The target is a Bifidobacterium protein containing a phosphotyrosine protein phosphatase I domain.

Target sequence: MKVVFVCTGNVCRSPMGELLLPHYMPDLEADSAGTRGLDAHEIAPNSAKLLAAHGIDAKQFRSKRITPQLANSSGLILCFEHEQRKEIAVIAPTAACRTFLINDFANMCAYCKEQGYMDGDTREERLESVIDNASMIRPMIPDTANIEDPMGKDYAVYERSYQEICKALQTIADTTTR

The site centres on a target helix bearing D132, S135, M136, I137, P139 and M140, and on the neighbouring stretch from Q115 to D119, mostly loop. A 69-residue minibinder lies against it with two helices. All structures here are models, and every effect on binding is a prediction rather than a measurement.

Starting binder: NEEDEEEEEREFKEEMRKAKKSYLDTMEEMEAAGSSEEELRYLRRLYRKFMKRQKRRFRRRQARRRRQQ

Modelled complex:
């Protein structure tokens, strides 16, 4: 399964999701893109610093825009703001059913685990089970706040967004573990 | 107690009403996006399976509560 992280610029938040994913769920393929911004830009220095502190090298990362082709070929799309989810739904309507705010999806995984909807023998199959049930369970899951865009802000904002992403990935990994 | 059981049943019915609304909204969005009849049938099957599981769970919770009295 390919998991695509989508934020606005593809330089602050979604690169952290992409580069962190292998450390939480190494059996999944990671990618990232932005709803806006420029192609081929380096990761934000503060995001790279946070990743480097955890032994993750971001030197080869380059930004890109989300395309209908990337969205439609993805098994799961995780974004950080409600507006990003809406933009993906416009660009690739058939991908909307597998596009979620990362914290909403983490809460759906926890709900499905608790309620016994977590079917399948592999992590991919269990993730597909959560996606399949999302439209029915959505009302049982409180909406989560956006993960703040740290662009142009202090290191502390980057650090908070980083910690929120790590926490969400840990929850998804723990609830979908065999 | 009978009043508590009635309240739980009322809450369960409201949750199921919300799940049904969310499912119907999703079906409408998929139709507007050009989803195939096969995709729509699959979601409908998932909805029915979801409702059956939720009803079973609610009944088990009520049975456990009565045994703990």
């Amino acid at each position: 399964m390919k998991v695509v992280f989508v934020c606005t610029g593809n330089v602050c938040r979604s690169p952290m999701g992409e580069l962190l994913l292998p450390h939480y769920m190494p059996d999944l393929e990671a990618d990232s893109a932005g709803t806006r911004g420029l192609d081929a830009h380096e990761i934000a220095p503060n995001s790279a610093k946070l990743l480097a502190a955890h032994g993750i090298d971001a030197k080869q990362f380059r930004s890109k825009r989300i395309t209908p082709q990337l969205a439609n070929s993805s098994g799961l799309i995780l974004c950080f703001e409600h507006e990003q989810r809406k933009e993906i739904a416009v660009i690739a309507p058939t991908a909307a059913c597998r596009t979620f705010l990362i914290n909403d999806f983490a809460n759906m995984c926890a709900y499905c685990k608790e309620q016994g909807y977590m079917d399948g023998d592999t992590r991919e199959e269990r993730l597909e089970s959560v996606i399949d049930n999302a439209s029915m369970i959505r009302p049982m899951i409180p909406d989560t706040a956006n993960i703040e865009d740290p662009m142009g802000k202090d290191y502390a904002v980057y650090e908070r967004s980083y910690q929120e992403i790590c926490k969400a990935l840990q929850t998804i990994a723990d609830t979908t573990t065999r | 107690n009978e009043e508590d059981e009635e309240e739980e049943e009322r809450e369960f019915k409201e949750e199921m009403r919300k799940a049904k609304k969310s499912y119907l909204d999703t079906m409408e969005e998929m139709e507007a996006a050009g989803s195939s009849e096969e995709e729509l049938r699959y979601l409908r099957r998932l909805y029915r399976k979801f409702m059956k599981r939720q009803k079973r769970r609610f009944r088990r919770r009520q049975a456990r509560r009565r045994r703990q009295q």

The binder's first helix sets E15, K18, S22 and T26 against target S135, P139 and M140. Its second brings Y42, L46, Y47 and F50 to target D132, M136 and I137, while F50, R53, Q54 and R57 meet the stretch around target Y117. Each mutant is compared with the working design, the best one so far.

## S22→N

S22→N, in the binder's first helix, is predicted to be damaging. The serine hydrogen-bonds to the backbone of target S135 and rests against P139. Asparagine can also donate a hydrogen bond, but it is larger and may not fit so near the target's main chain. The mutant has no reliable pose, so its contacts cannot be read.

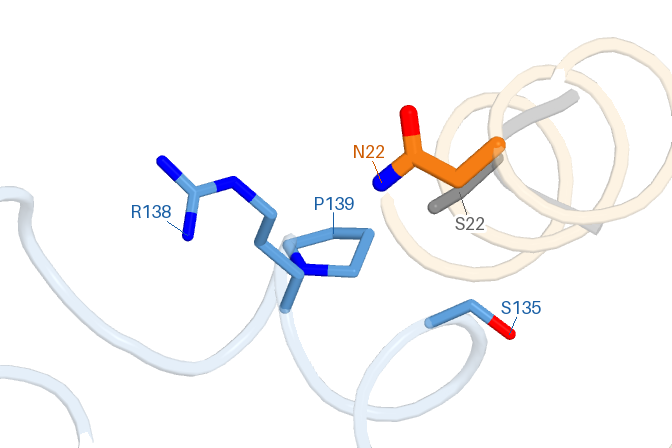
S22→N beside target S135, R138 and P139, with the old side chain gray, the new one orange and target residues blue. Throughout, dashed lines are the polar contacts of just the one model drawn; the description keeps to bonds found in a majority of the models.

## F50→I

In the second helix, F50→I is predicted to be severely damaging. The phenyl ring lies against target Y117, M136 and I137, spanning both parts of the site. Isoleucine is hydrophobic too, but shorter and branched near the backbone, and probably cannot fill the same space. The complex can no longer be modelled with confidence.

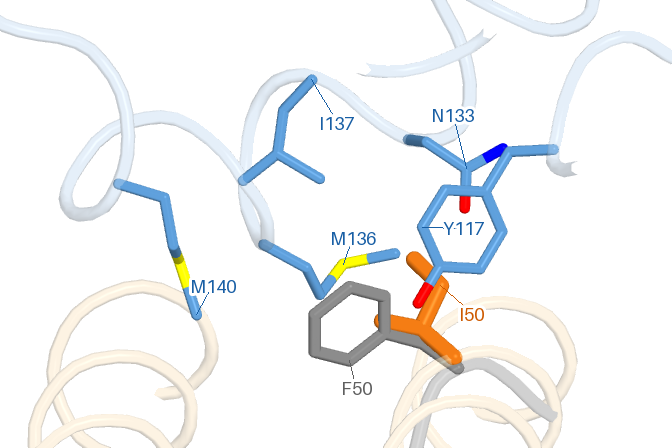
F50→I laid onto the earlier design's pose, with target Y117, N133, M136, I137 and M140.

## S22→L

The prediction for S22→L is heavy damage. Leucine gives up the hydrogen bond to target S135 and brings much more bulk next to P139. No dependable pose emerges, which suggests that extra hydrophobic surface is no help where room is short.

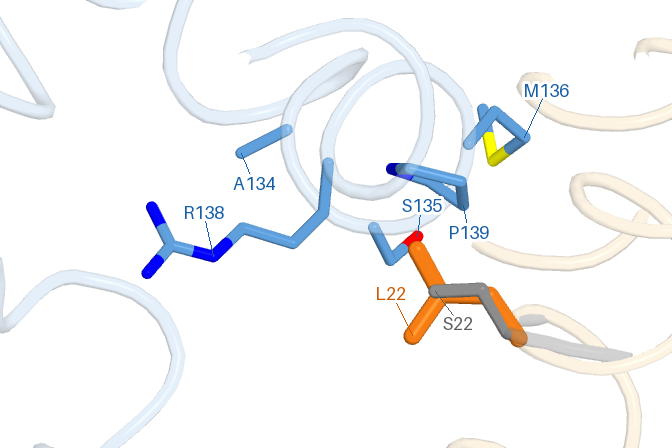
S22→L laid onto the earlier design's pose, near target A134, S135, M136, R138 and P139.

## E15→V

E15→V is predicted to be advantageous. Both side chains, on the binder's first helix, lie against target M140. The partner is unchanged, so the gain plausibly comes from offering methionine a compact nonpolar neighbour in place of a carboxylate that prefers water. V15 enters the working design.

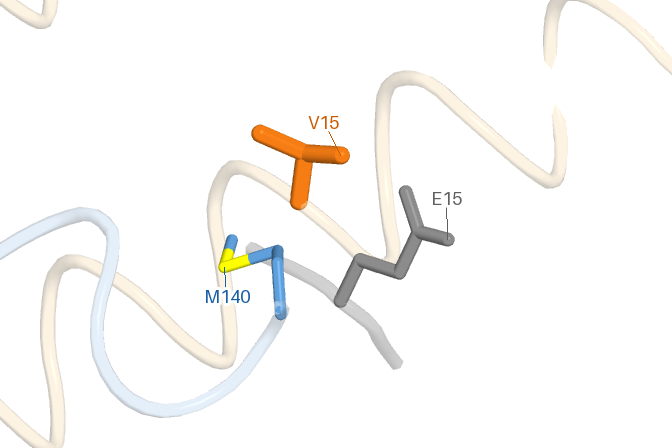
E15→V next to target M140.

## K49→H

Exchanging a second-helix lysine, K49→H, is predicted to be damaging. The lysine only grazes target D119, and histidine makes no lasting contact with the target. Elsewhere, binder R57 loses a hydrogen bond to target Y117. A long, positive side chain may suit the nearby aspartate better than a mostly neutral ring, although so faint a contact is a thin explanation. K49 stays.

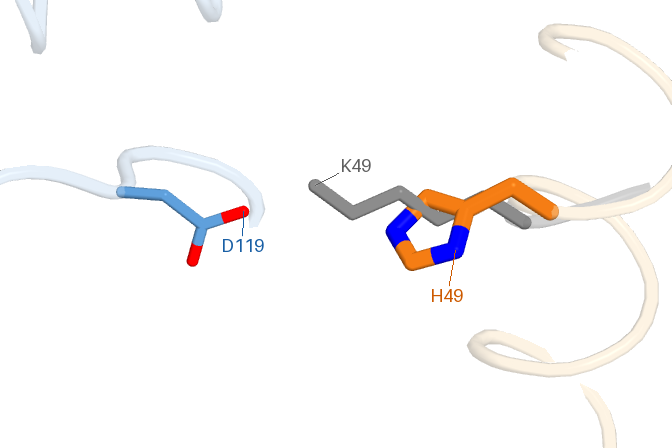
K49→H near target D119.

## A33→L

A33→L, further along the first helix, is predicted to be highly advantageous. Alanine has no consistent target contact, whereas leucine reaches target A89, probably extending the interface onto a nonpolar patch that the methyl group was too short to use. Binder E39 also gains a hydrogen bond to target T94, while the bond from R57 to Y117 is lost, evidently an affordable loss here. The working design now carries V15 and L33.

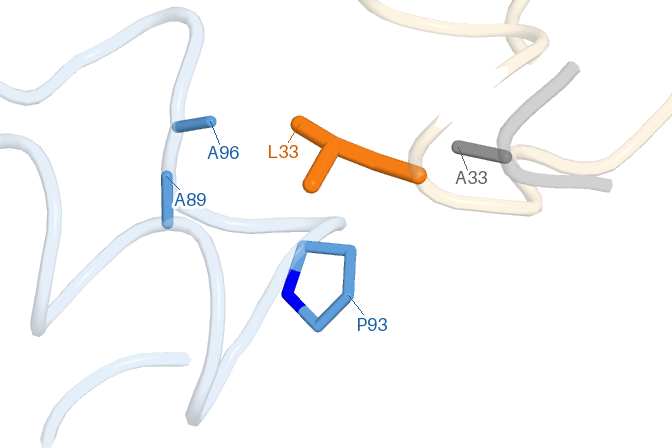
A33→L with target A89, P93 and A96.

## S22→M

On this background, S22→M is predicted to be badly damaging. Serine's hydrogen bond to target S135 and its contact with P139 give way to a model with no trustworthy pose. Methionine is flexible and unbranched, so the trouble seems to be volume more than any particular shape.

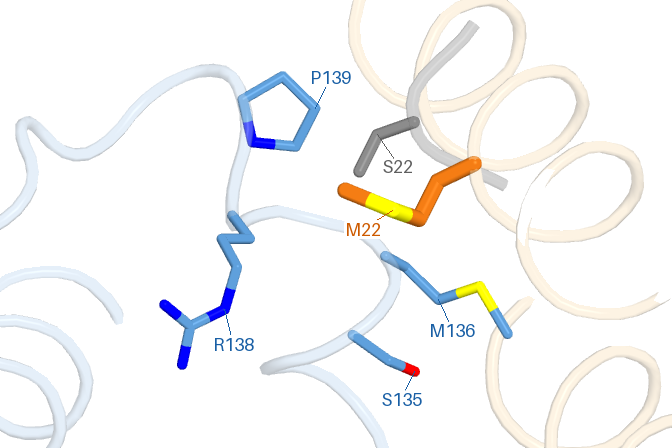
S22→M among target S135, M136, R138 and P139.

## F50→V

Severe damage is the predicted result of F50→V. Valine has even less reach than isoleucine toward target Y117, M136 and I137, and again the binder's placement becomes uncertain. Together the two mutants suggest that this position needs the size or flat face of the ring.

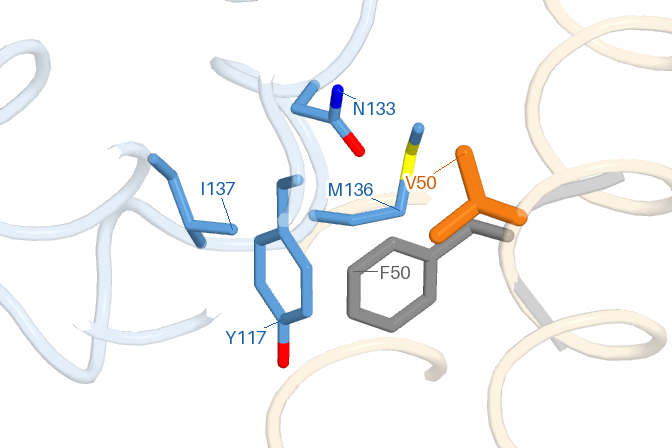
F50→V laid onto the earlier design's pose, with target Y117, N133, M136 and I137.

## Y42→W

Y42→W is predicted to be tolerated, with no real change. Binder Y42 began with a hydrogen bond to target D132, but in the working design it only brushes that residue, and tryptophan does the same. Two contacts appear elsewhere without a net benefit: a salt bridge from binder E29 to target R85, and binder M30 against target C97. The tyrosine is kept.

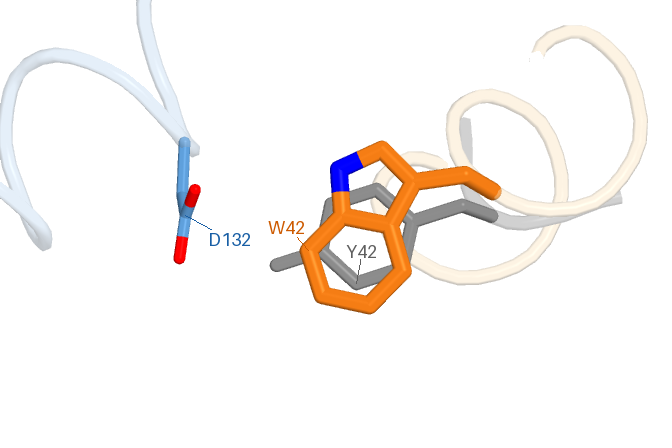
Y42→W beside target D132.

## S22→G

Removing the side chain with S22→G is predicted to be advantageous. Glycine gives up serine's hydrogen bond and makes only light contact with target S135 and P139. One turn along, binder T26 gains a hydrogen bond to S135. The E29–R85 and M30–C97 contacts appear too, though they brought no net gain with Y42→W.

All the mutants at this position fit a steric reading: larger residues probably hold the helices apart, while glycine may let them settle together, repaying its usual cost in helix stability. G22 joins V15 and L33 in the working design.

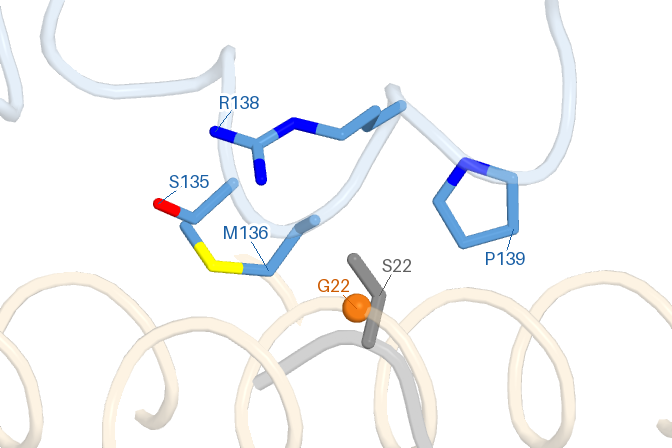
S22→G facing target S135, M136, R138 and P139.

## R57→L

R57→L is predicted to be tolerated, leaving things about level. The arginine, on the binder's second helix, hydrogen-bonds to the backbone of target Q115 and G116 and leans on Y117. Leucine retains only a glancing contact with Y117. Those bonds may be exposed enough that water replaces them at little cost. The mutation is not adopted.

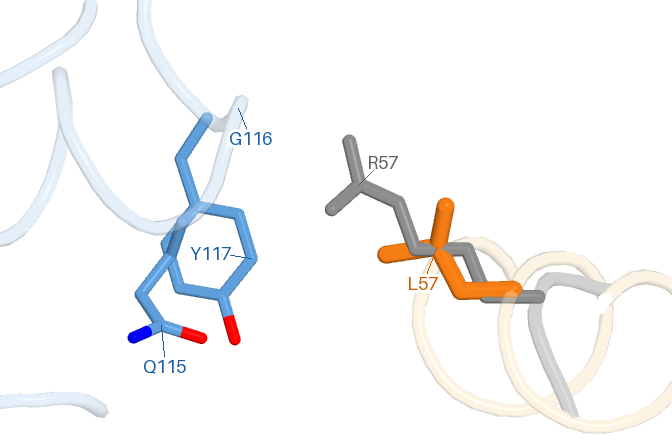
R57→L with target Q115, G116 and Y117.

## Y23→F

Y23→F is predicted to be neutral. Either ring, on the binder's first helix, just skims target S135 and M136, so the hydroxyl appears to add little to the interface. The working design keeps Y23.

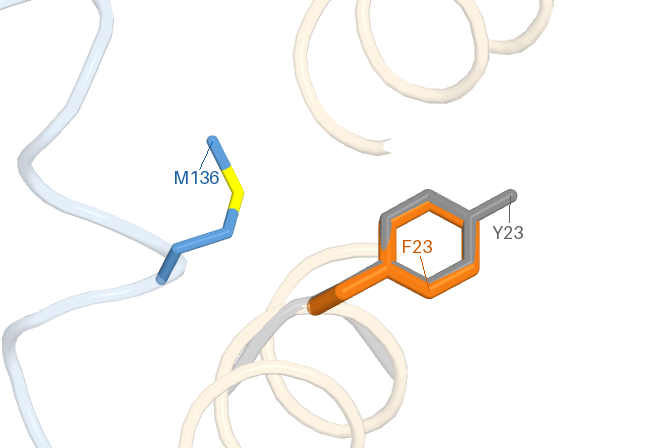
Y23→F near target M136.

## Y42→N

The prediction for Y42→N is that it is tolerated, without gain. Tyrosine's faint contact with target D132 disappears, and asparagine finds no regular partner on the target. Since both larger and smaller residues fare about equally, the position looks peripheral. Y42 remains.

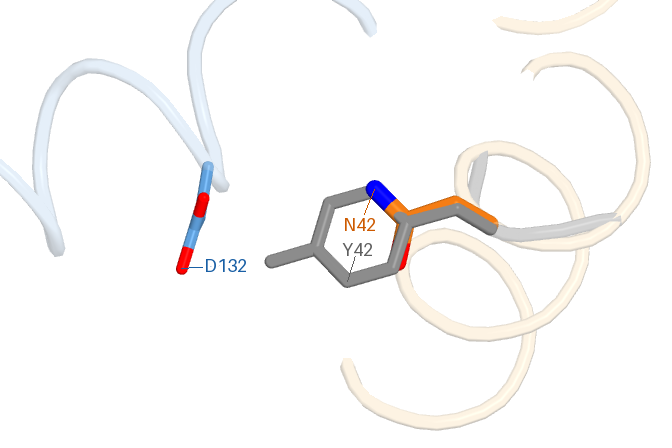
Y42→N beside target D132.

## R53→Q

R53→Q is predicted to be tolerated, making little difference. Binder R53 lies against target Y117 and forms a salt bridge with D119, whereas neutral glutamine only brushes D119. An ion pair at the edge of an interface may barely repay the cost of shedding its water, which would account for this. The arginine is retained.

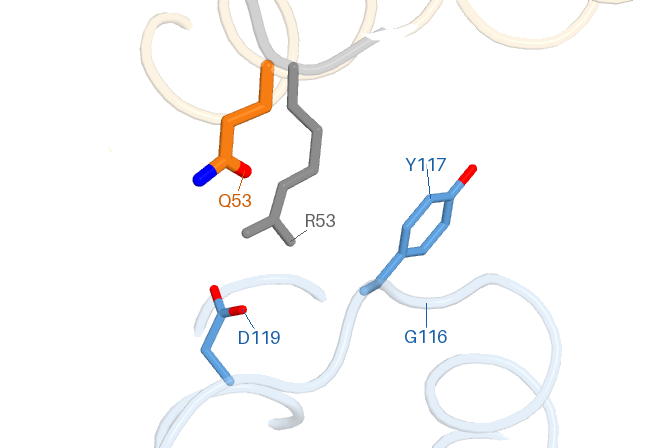
R53→Q with target G116, Y117 and D119.

## E39→D

Shortening a second-helix acid, E39→D, is predicted to be neutral. In the working design the glutamate by now makes only marginal contact with target T94, while aspartate hydrogen-bonds to it. The added bond brings no evident advantage, perhaps because water serves both groups as well, and E39 stays.

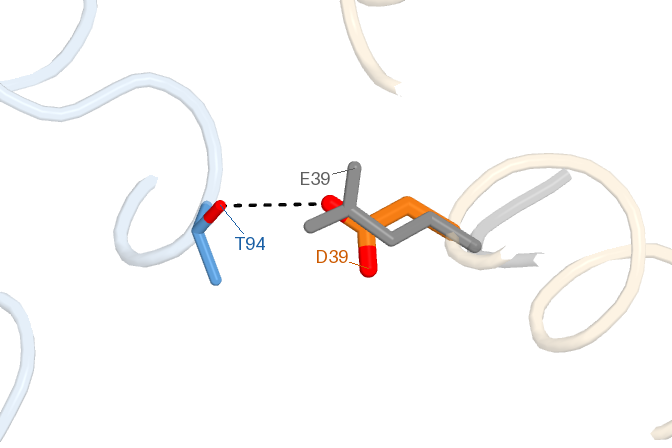
E39→D next to target T94.

## R53→K

R53→K is predicted to be tolerated, with essentially the same outcome as arginine. Lysine preserves the salt bridge to target D119 but loses the contact with Y117. Taken with the glutamine mutant, this suggests that neither interaction is essential. The working design is unchanged.

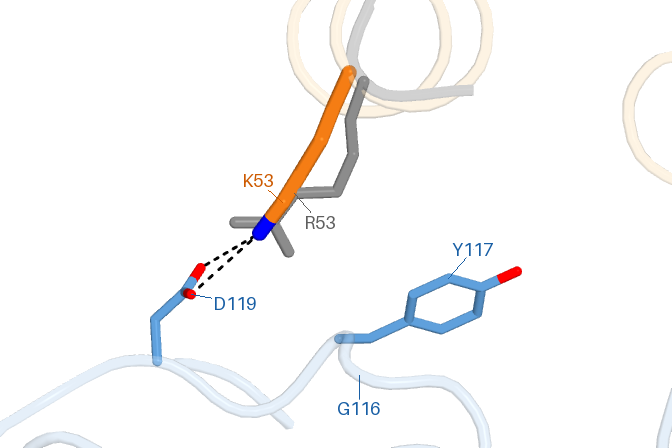
R53→K with target G116, Y117 and D119.

## K18→L

K18→L is predicted to be tolerated, neither helping nor hurting appreciably. Both residues, on the binder's first helix, rest against target P139 and M140. Lysine's hydrocarbon stem probably already supplies the nonpolar surface that leucine offers, and the mutation is not carried forward.

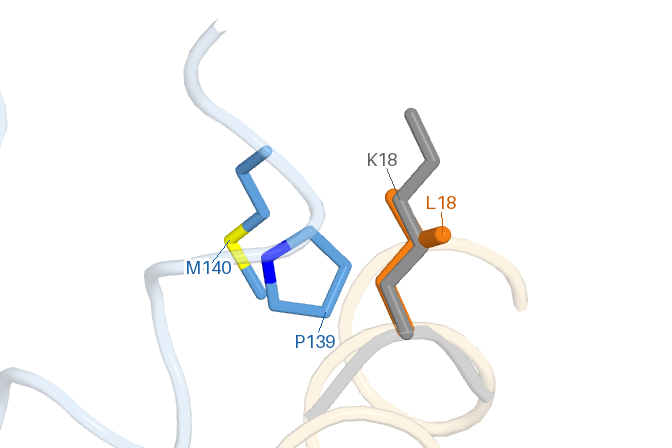
K18→L against target P139 and M140.

## What the target wants

The best design is E15→V/S22→G/A33→L. It is predicted to be far better than the start, and its interface is modelled with confidence.

Final binder: NEEDEEEEEREFKEVMRKAKKGYLDTMEEMEALGSSEEELRYLRRLYRKFMKRQKRRFRRRQARRRRQQ

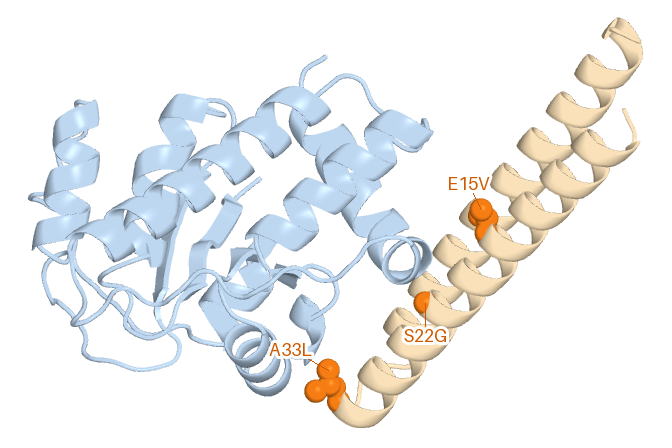
The final complex, with the target pale blue, the binder pale orange and side chains that differ from the start as orange spheres.

The predictions favor a nonpolar interface with side chains sized to their surroundings. Binder position 50 does best with its phenyl ring, which in the final model touches target Y117, M136, I137 and M140. Position 22, opposite target S135 and P139, favors glycine. Position 33 benefits from leucine, which ends up against target A89, V90 and P93, and position 15 prefers valine to glutamate beside target M140.

Around these, binder A19 and Y47 meet target M136, L46 meets D132, and T26 and Q54 hydrogen-bond to S135 and Y117 respectively. None of these binder residues is mutated, so their individual worth is untested. Positions 18, 23, 39, 42, 53 and 57 accept the substitutions tried, even where a hydrogen bond or salt bridge is lost. What the predictions disfavor is histidine in place of K49, a smaller branched residue in place of F50, and anything larger than serine at position 22.